# A minibinder against 2-C-methyl-D-erythritol 2,4-cyclodiphosphate synthase

The starting design was an 82-residue minibinder that laid two helices and a strand against the β-sheet of bacterial 2-C-methyl-D-erythritol 2,4-cyclodiphosphate synthase.

Target sequence: MDRRDYTKIRVGLGYDVHPFEEGRELFLGGIKIPFDKGLKGHSDGDVLIHAIADALLGASALPDIGYFFPVDDKSIEGIPSTIILEKVRDLLKEKGVNIINIDCTIIAEEPKIMPFRDKIIKNLSSILRIPEDCLSVKATTNEKLGFIGKKEGIAVFAVALVSY

Starting design: GKKKKTVEELEEDVARAAREFERAAQEFMEAADNSPDNDDPEIFRKAKELKASAMELALAYYELMKYKPVSFSISFEYEKKN

In silico complex, binder last:
């Protein structure tokens, strides 16, 4: 229930990229996406959540995701990335940081993401406890260039606007 | 083709997006400084425009880095003084 104050803001950027891995399920924004492979990672490989988490942490002058979830910590191996985002939400609350809105661009040749956009937004809204109209998720291709364009992975940019 | 840009055109896209980000930042700060109300919708609109320009700049850099090594970071912080 924080008072609105649009004169004390930060903007933060998050970027993440994960290669595909056979034998894994594909998760984006905590939603299982039908596909024949998933993304490689220490967690469930949810590149969208990871980019959002880093954007929020960066906008809050907090360490990046690796500080809070070290890759060498076996106790968190394989955790759902939604747990990571819940932790970030709680950290922001502890610092008195309010999420104003988040813009996300998913860069992937396949699978098609837009059929799942509404479910992704609903799930992220529920986890972060912010209105759905504070989240924007878009998708684009890499024009068949490089790692992403060769269908070898997915990249995400996220930009977060917060007040503090 | 028609949709394929040269490296020079991509560099110009980055330069243009950077100028827009700087302009949006200036407009936000002016709106924040000139309004008597910190919850003024105009300040909020400018903050959202600033966020959008940051995304456009990031995407312009991403397109350029496909063809040449670049590194970048984008951030902004502002607090109105009493």
């Amino acid at each position: 229930m924080d008072r609105r104050d649009y004169t004390k803001i930060r903007v933060g950027l998050g970027y993440d990229v994960h290669p595909f891995e056979e034998g894994r399920e594909l998760f984006l924004g905590g939603i299982k996406i039908p596909f024949d492979k998933g993304l490689k990672g220490h967690s469930d490989g949810d590149v969208l959540i990871h980019a959002i988490a880093d954007a929020l942490l960066g906008a809050s002058a907090l360490p990046d995701i690796g500080y809070f979830f070290p890759v060498d910590d076996k106790s968190i191996e394989g955790i759902p990335s939604t747990i990571i985002l819940e932790k970030v939400r709680d950290l922001l609350k502890e610092k008195g940081v309010n999420i104003i809105n988040i813009d996300c661009t998913i860069i992937a040749e396949e699978p098609k993401i837009m059929p799942f956009r509404d479910k992704i937004i609903k799930n992220l809204s529920s986890i972060l406890r912010i209105p759905e109209d504070c989240l924007s998720v878009k998708a684009t291709t890499n024009e068949k260039l490089g790692f992403i364009g060769k269908k070898e992975g997915i990249a995400v940019f996220a930009v977060a606007l917060v007040s503090y | 083709g028609k949709k394929k840009k040269t490296v020079e055109e991509l560099e110009e896209d980055v330069a243009r997006a950077a100028r827009e980000f700087e302009r949006a930042a200036q407009e936000f700060m002016e709106a924040a400084d000139n309004s008597p109300d910190n919850d003024d919708p105009e300040i909020f609109r400018k903050a959202k425009e600033l966020k959008a320009s940051a995304m456009e700049l990031a995407l312009a850099y991403y397109e350029l880095m496909k063809y040449k090594p670049v590194s970048f970071s984008i951030s902004f912080e502002y607090e109105k003084k009493n």

Binder helix 2 ran across the sheet, from target I100 and L161 to I107 and F157. Helix 1 and the following loop met the target's N-terminal segment, around Y6, T7 and I9. Binder F76, Y78 and K80 formed backbone hydrogen bonds with target V11, I9 and T7, extending the sheet along its edge. All structures and binding effects here were computed, and none was checked by experiment.

## The helices and their connecting loop

The first design carried F44→I in helix 2, where the phenylalanine had rested against target Y6 and I100. The replacement was predicted to be beneficial and was carried forward. Isoleucine kept both partners, while binder D39 shifted from target R4 to Y6. A smaller, branched hydrophobic group may have fitted this spot more easily, although the contacts alone did not explain the gain.

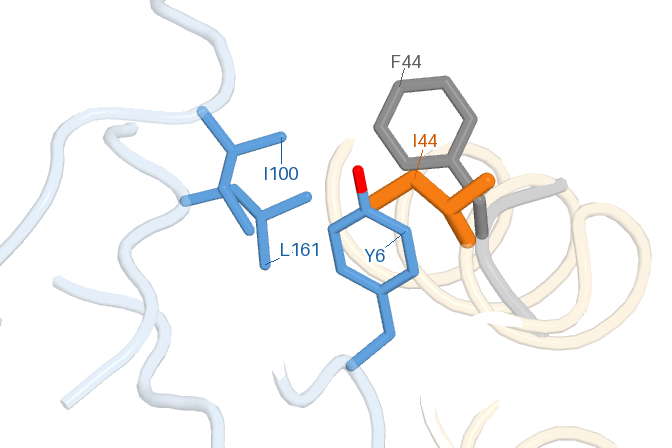
F44→I beside target Y6, I100 and L161, with the old side chain in gray, the new one in orange and target residues in blue. The close-ups each come from a single predicted structure, whose polar contacts are dashed; the description keeps to bonds found in a majority of the models.

Farther along helix 2, L59→E replaced a leucine that only grazed target T105 and F157. Compared with the best design so far, it was predicted to be strongly deleterious, and leucine stayed. The binder could no longer be placed reliably on the target. One possible cause was the cost of stripping water from a carboxylate next to the aromatic ring of target F157.

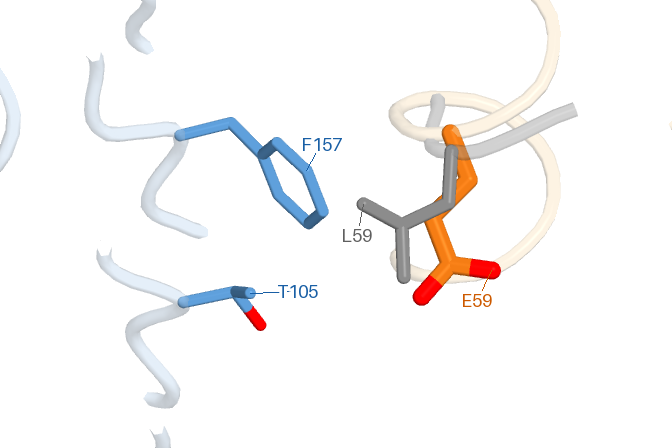
L59→E near target T105 and F157.

In helix 1, F28→W changed a ring that lay against target T7 and I9. This design was also predicted to be strongly deleterious and was dropped. It gave no trustworthy model of the complex, so the reason remained a guess: the broad, fused rings of tryptophan may have been the wrong shape for the site.

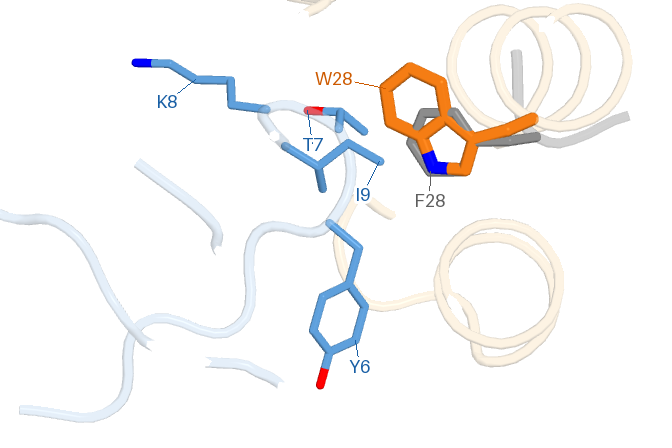
F28→W alongside target Y6, T7, K8 and I9.

N38→D altered a loop asparagine that touched target D5 and T7 and shared a backbone hydrogen bond with target Y6. The predicted effect was deleterious, so asparagine was retained. Aspartate preserved those contacts but brought a negative charge close to target D5, making repulsion the likely penalty. Binder F28 also lost contact with target T7, as did binder D39 with target Y6.

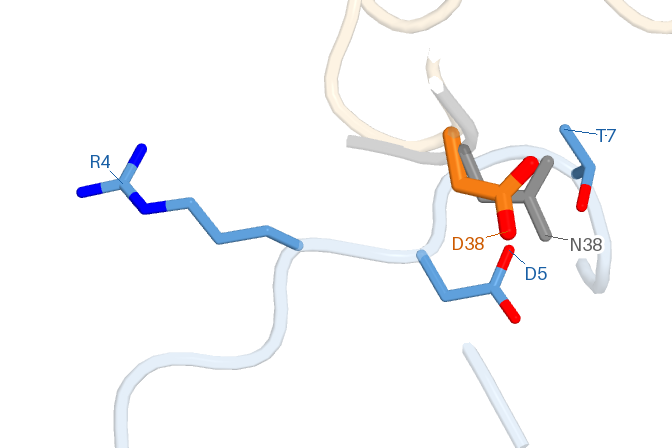
N38→D with target R4, D5 and T7.

## The strand, the connecting loop and the middle of helix 2

On the binder's strand, E77→R replaced a glutamate that formed a salt bridge with target R10 and a hydrogen bond with target Y164, lying against both. The charge reversal was predicted to be neutral and was not adopted. Arginine still touched R10, despite their like charges, and still hydrogen-bonded to Y164, while several contacts shifted elsewhere. This suggested that the salt bridge contributed little overall.

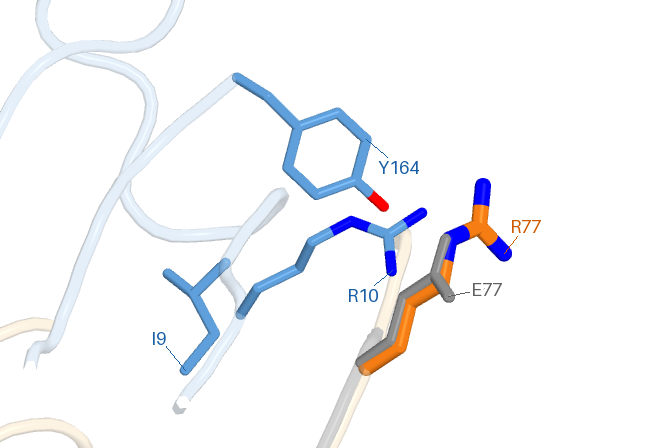
E77→R next to target I9, R10 and Y164.

Back in the connecting loop, D39→H changed an aspartate that leaned on target Y6. The prediction was again neutral, leaving the best design so far unchanged. Histidine met target R3 and R4 instead, and binder F28 lost its contact with target T7. The loop seemed to have traded one set of peripheral contacts for another of similar worth.

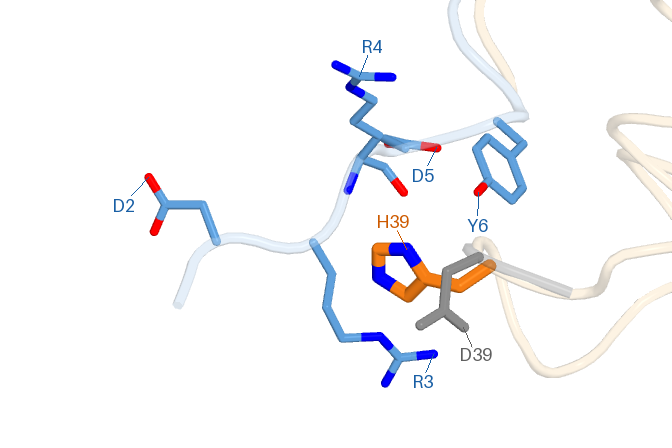
D39→H and the target segment from D2 to Y6.

E77→L exchanged the glutamate that bonded with target R10 and Y164 for a leucine. It was predicted to be strongly deleterious, and glutamate remained. No dependable placement of the binder emerged. Since arginine had been tolerated, the loss of polar character was a more plausible cause than the loss of negative charge.

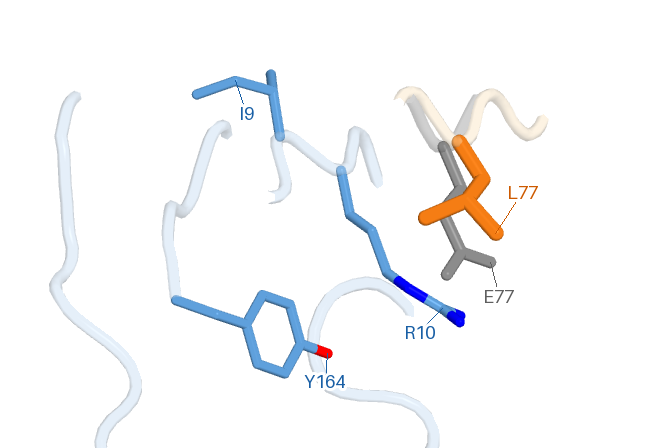
E77→L with target I9, R10 and Y164.

In helix 2, A47→E replaced an alanine whose methyl group sat on target L161. A strongly deleterious effect was predicted, and the design was set aside. The modeled complex was too uncertain to read contacts from. The helix probably ran too close to the sheet here to admit a longer side chain, especially a charged one.

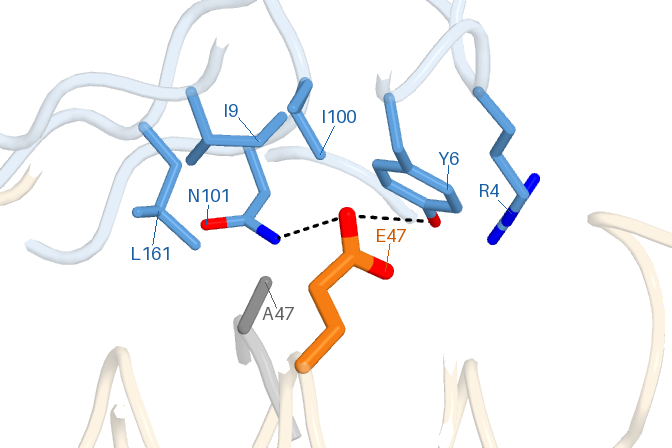
A47→E among target Y6, I9, I100, N101 and L161.

E77→I put a β-branched residue, a type that generally suits strands, in place of the glutamate engaging target R10 and Y164. The replacement was predicted to be deleterious, though less so than leucine, and was not kept. Isoleucine still touched R10 but made neither polar bond and lost Y164 altogether; binder F28 also parted from target T7. Any preference for a strand apparently failed to make up for a purely hydrophobic group among polar neighbors.

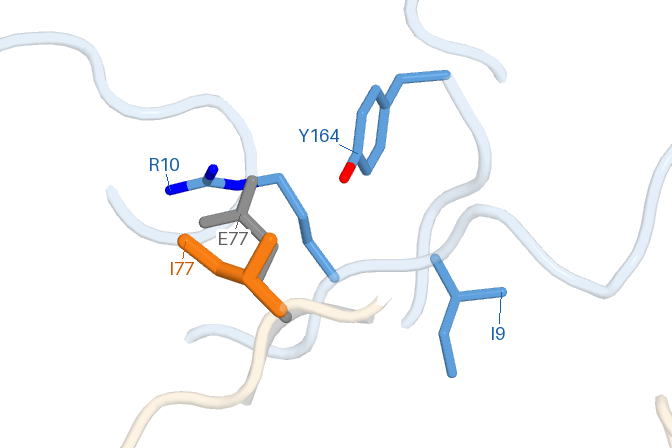
E77→I beside target I9, R10 and Y164.

A58→L enlarged a helix 2 alanine that nestled against target L13 and F157. It was predicted to be strongly deleterious, so alanine stayed. The binder had no well-defined position in the resulting model. Leucine matched the hydrophobic chemistry of this patch, which pointed to size as the problem: its extra bulk may have held the helix off the sheet.

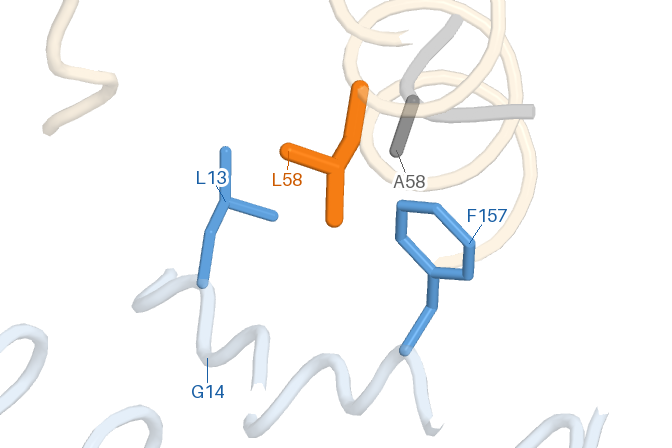
A58→L facing target L13, G14 and F157.

## The helices near target I9 and L161

F28→Y added a hydroxyl to the helix 1 ring that contacted target T7 and I9. The change was predicted to be beneficial, and F28→Y/F44→I became the best design so far. Tyrosine stayed against target I9 and hydrogen-bonded to the backbone of target Y6. Neither it nor binder I43 now touched target T7, and binder E79 lost its salt bridge with target K8. The new hydrogen bond probably outweighed those losses. Unlike tryptophan, tyrosine offered a polar group while keeping the ring's original width.

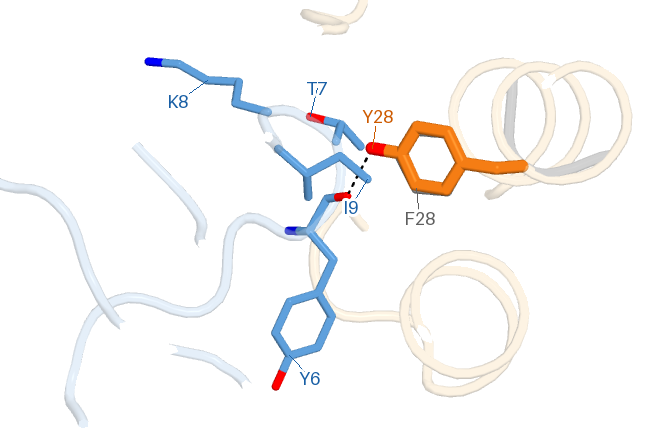
F28→Y alongside target Y6, T7, K8 and I9.

A47→V added two methyl groups to the alanine resting on target L161. Against the best design so far, this was predicted to be strongly deleterious and was discarded. Valine reached target Y6 and I9 as well as L161, and binder E79 regained its salt bridge with target K8. However, binder I44 lost target I100, and binder K51 lost target L161. Valine seemed to gain its contacts by wedging its neighbors away. Together with the glutamate result, this implied very little room at position 47.

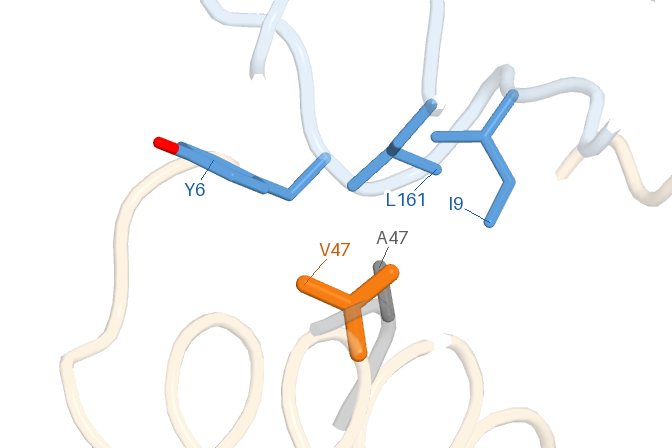
A47→V with target Y6, I9 and L161.

One helical turn onward, K51→Q replaced a lysine that lay against target N101, D103, V159 and L161 and formed a salt bridge with D103. The replacement was predicted to be strongly beneficial and joined F28→Y/F44→I in the best design so far. Glutamine gave up D103 but kept the other partners, hydrogen-bonding to the backbones of N101 and V159 and to the N101 side chain. Elsewhere, binder M65 reached target Y15, binder E79 recovered its salt bridge with target K8, and binder L59 left target T105. An amide can both donate and accept hydrogen bonds and is easier to bury than a charge, which likely suited it to the target's available backbone groups.

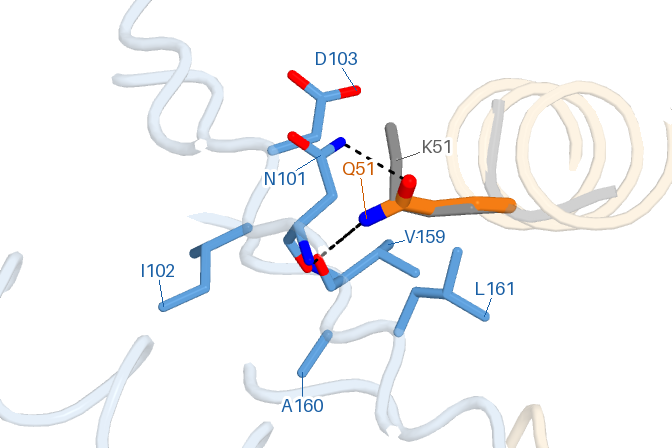
K51→Q between target N101 to D103 and V159 to L161.

## The strand and the loop leading into it

E77→K reversed the charge of the glutamate that still bonded with target R10 and Y164. The effect was predicted to be neutral, and glutamate was kept. Lysine lay against both residues with neither the salt bridge nor the hydrogen bond, its positive charge close to that of R10. Across the replacements at this position, a long, flexible side chain with a polar tip appeared to matter more than any particular bond.

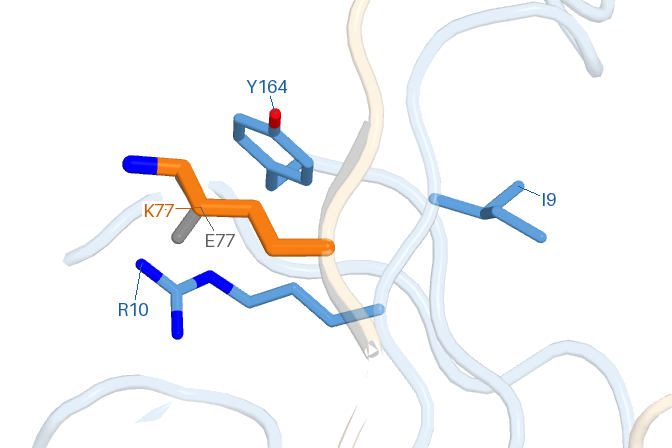
E77→K next to target I9, R10 and Y164.

In the loop before the strand, I74→A shortened an isoleucine that touched target L13. This design was predicted to be strongly deleterious and was not taken forward. Alanine still reached L13, so no lost partner accounted for the drop. A lone methyl group presumably covered much less of the hydrophobic surface and may have given the loop less support.

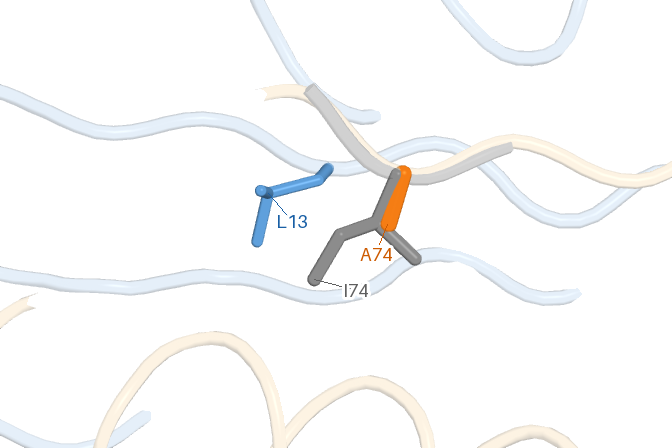
I74→A beside target L13.

At the adjacent position, S75→I replaced a serine that made only glancing contact with target V11. It was predicted to be neutral, and serine stayed. Isoleucine merely brushed target V11 and G58, suggesting that the added hydrophobic bulk found little surface to bury.

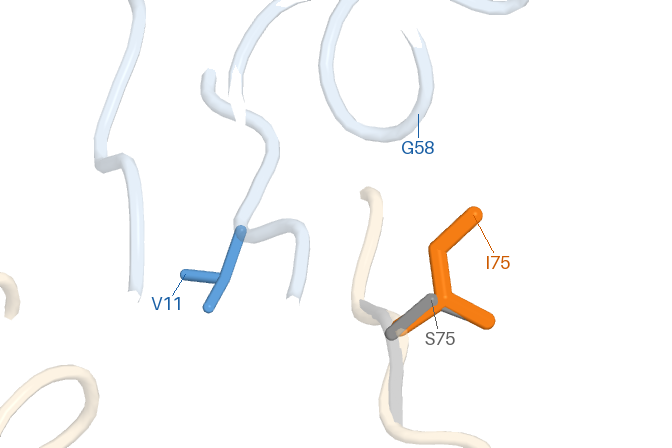
S75→I near target V11 and G58.

## The interface as a whole

The best design overall carried F28→Y/F44→I/K51→Q. Together these replacements were predicted to be strongly beneficial relative to the start, and the interface was modeled with confidence.

Final design: GKKKKTVEELEEDVARAAREFERAAQEYMEAADNSPDNDDPEIIRKAKELQASAMELALAYYELMKYKPVSFSISFEYEKKN

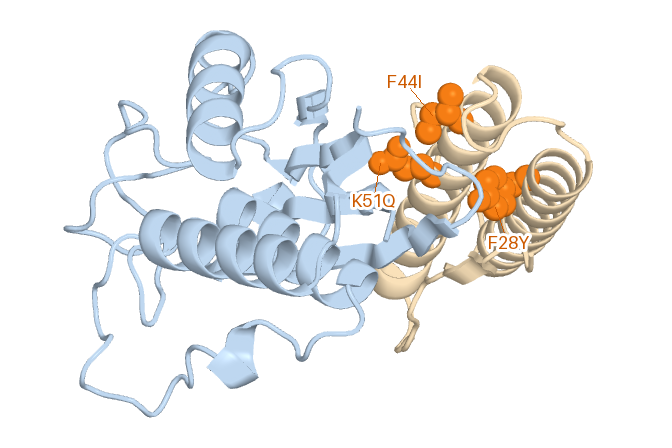
The final complex, with the target in pale blue, the binder in pale orange and the F28→Y/F44→I/K51→Q side chains as orange spheres.

The predictions favored a binder that paired a strand with target T7 to V11 and held a helix close against the sheet. They rewarded side chains that hydrogen-bonded to the target's backbone: glutamine at binder position 51, reaching target N101 and V159, and tyrosine at 28, reaching target Y6. On the hydrophobic surface, they favored alanine at binder positions 47 and 58, where space seemed tight, and larger aliphatic groups elsewhere, namely isoleucine at 44 and 74 and leucine at 59. Binder M55, Y62 and F72 also covered the area around target F157, but were never varied.

There was more freedom at binder positions 39 and 75, each of which tolerated the replacement tried, and at 77, which accepted long side chains of either charge. The changes to avoid, by these predictions, were added bulk at 47 or 58, tryptophan at 28, a negative charge at 38 or 59, an aliphatic residue at 77, and a shortened side chain at 74.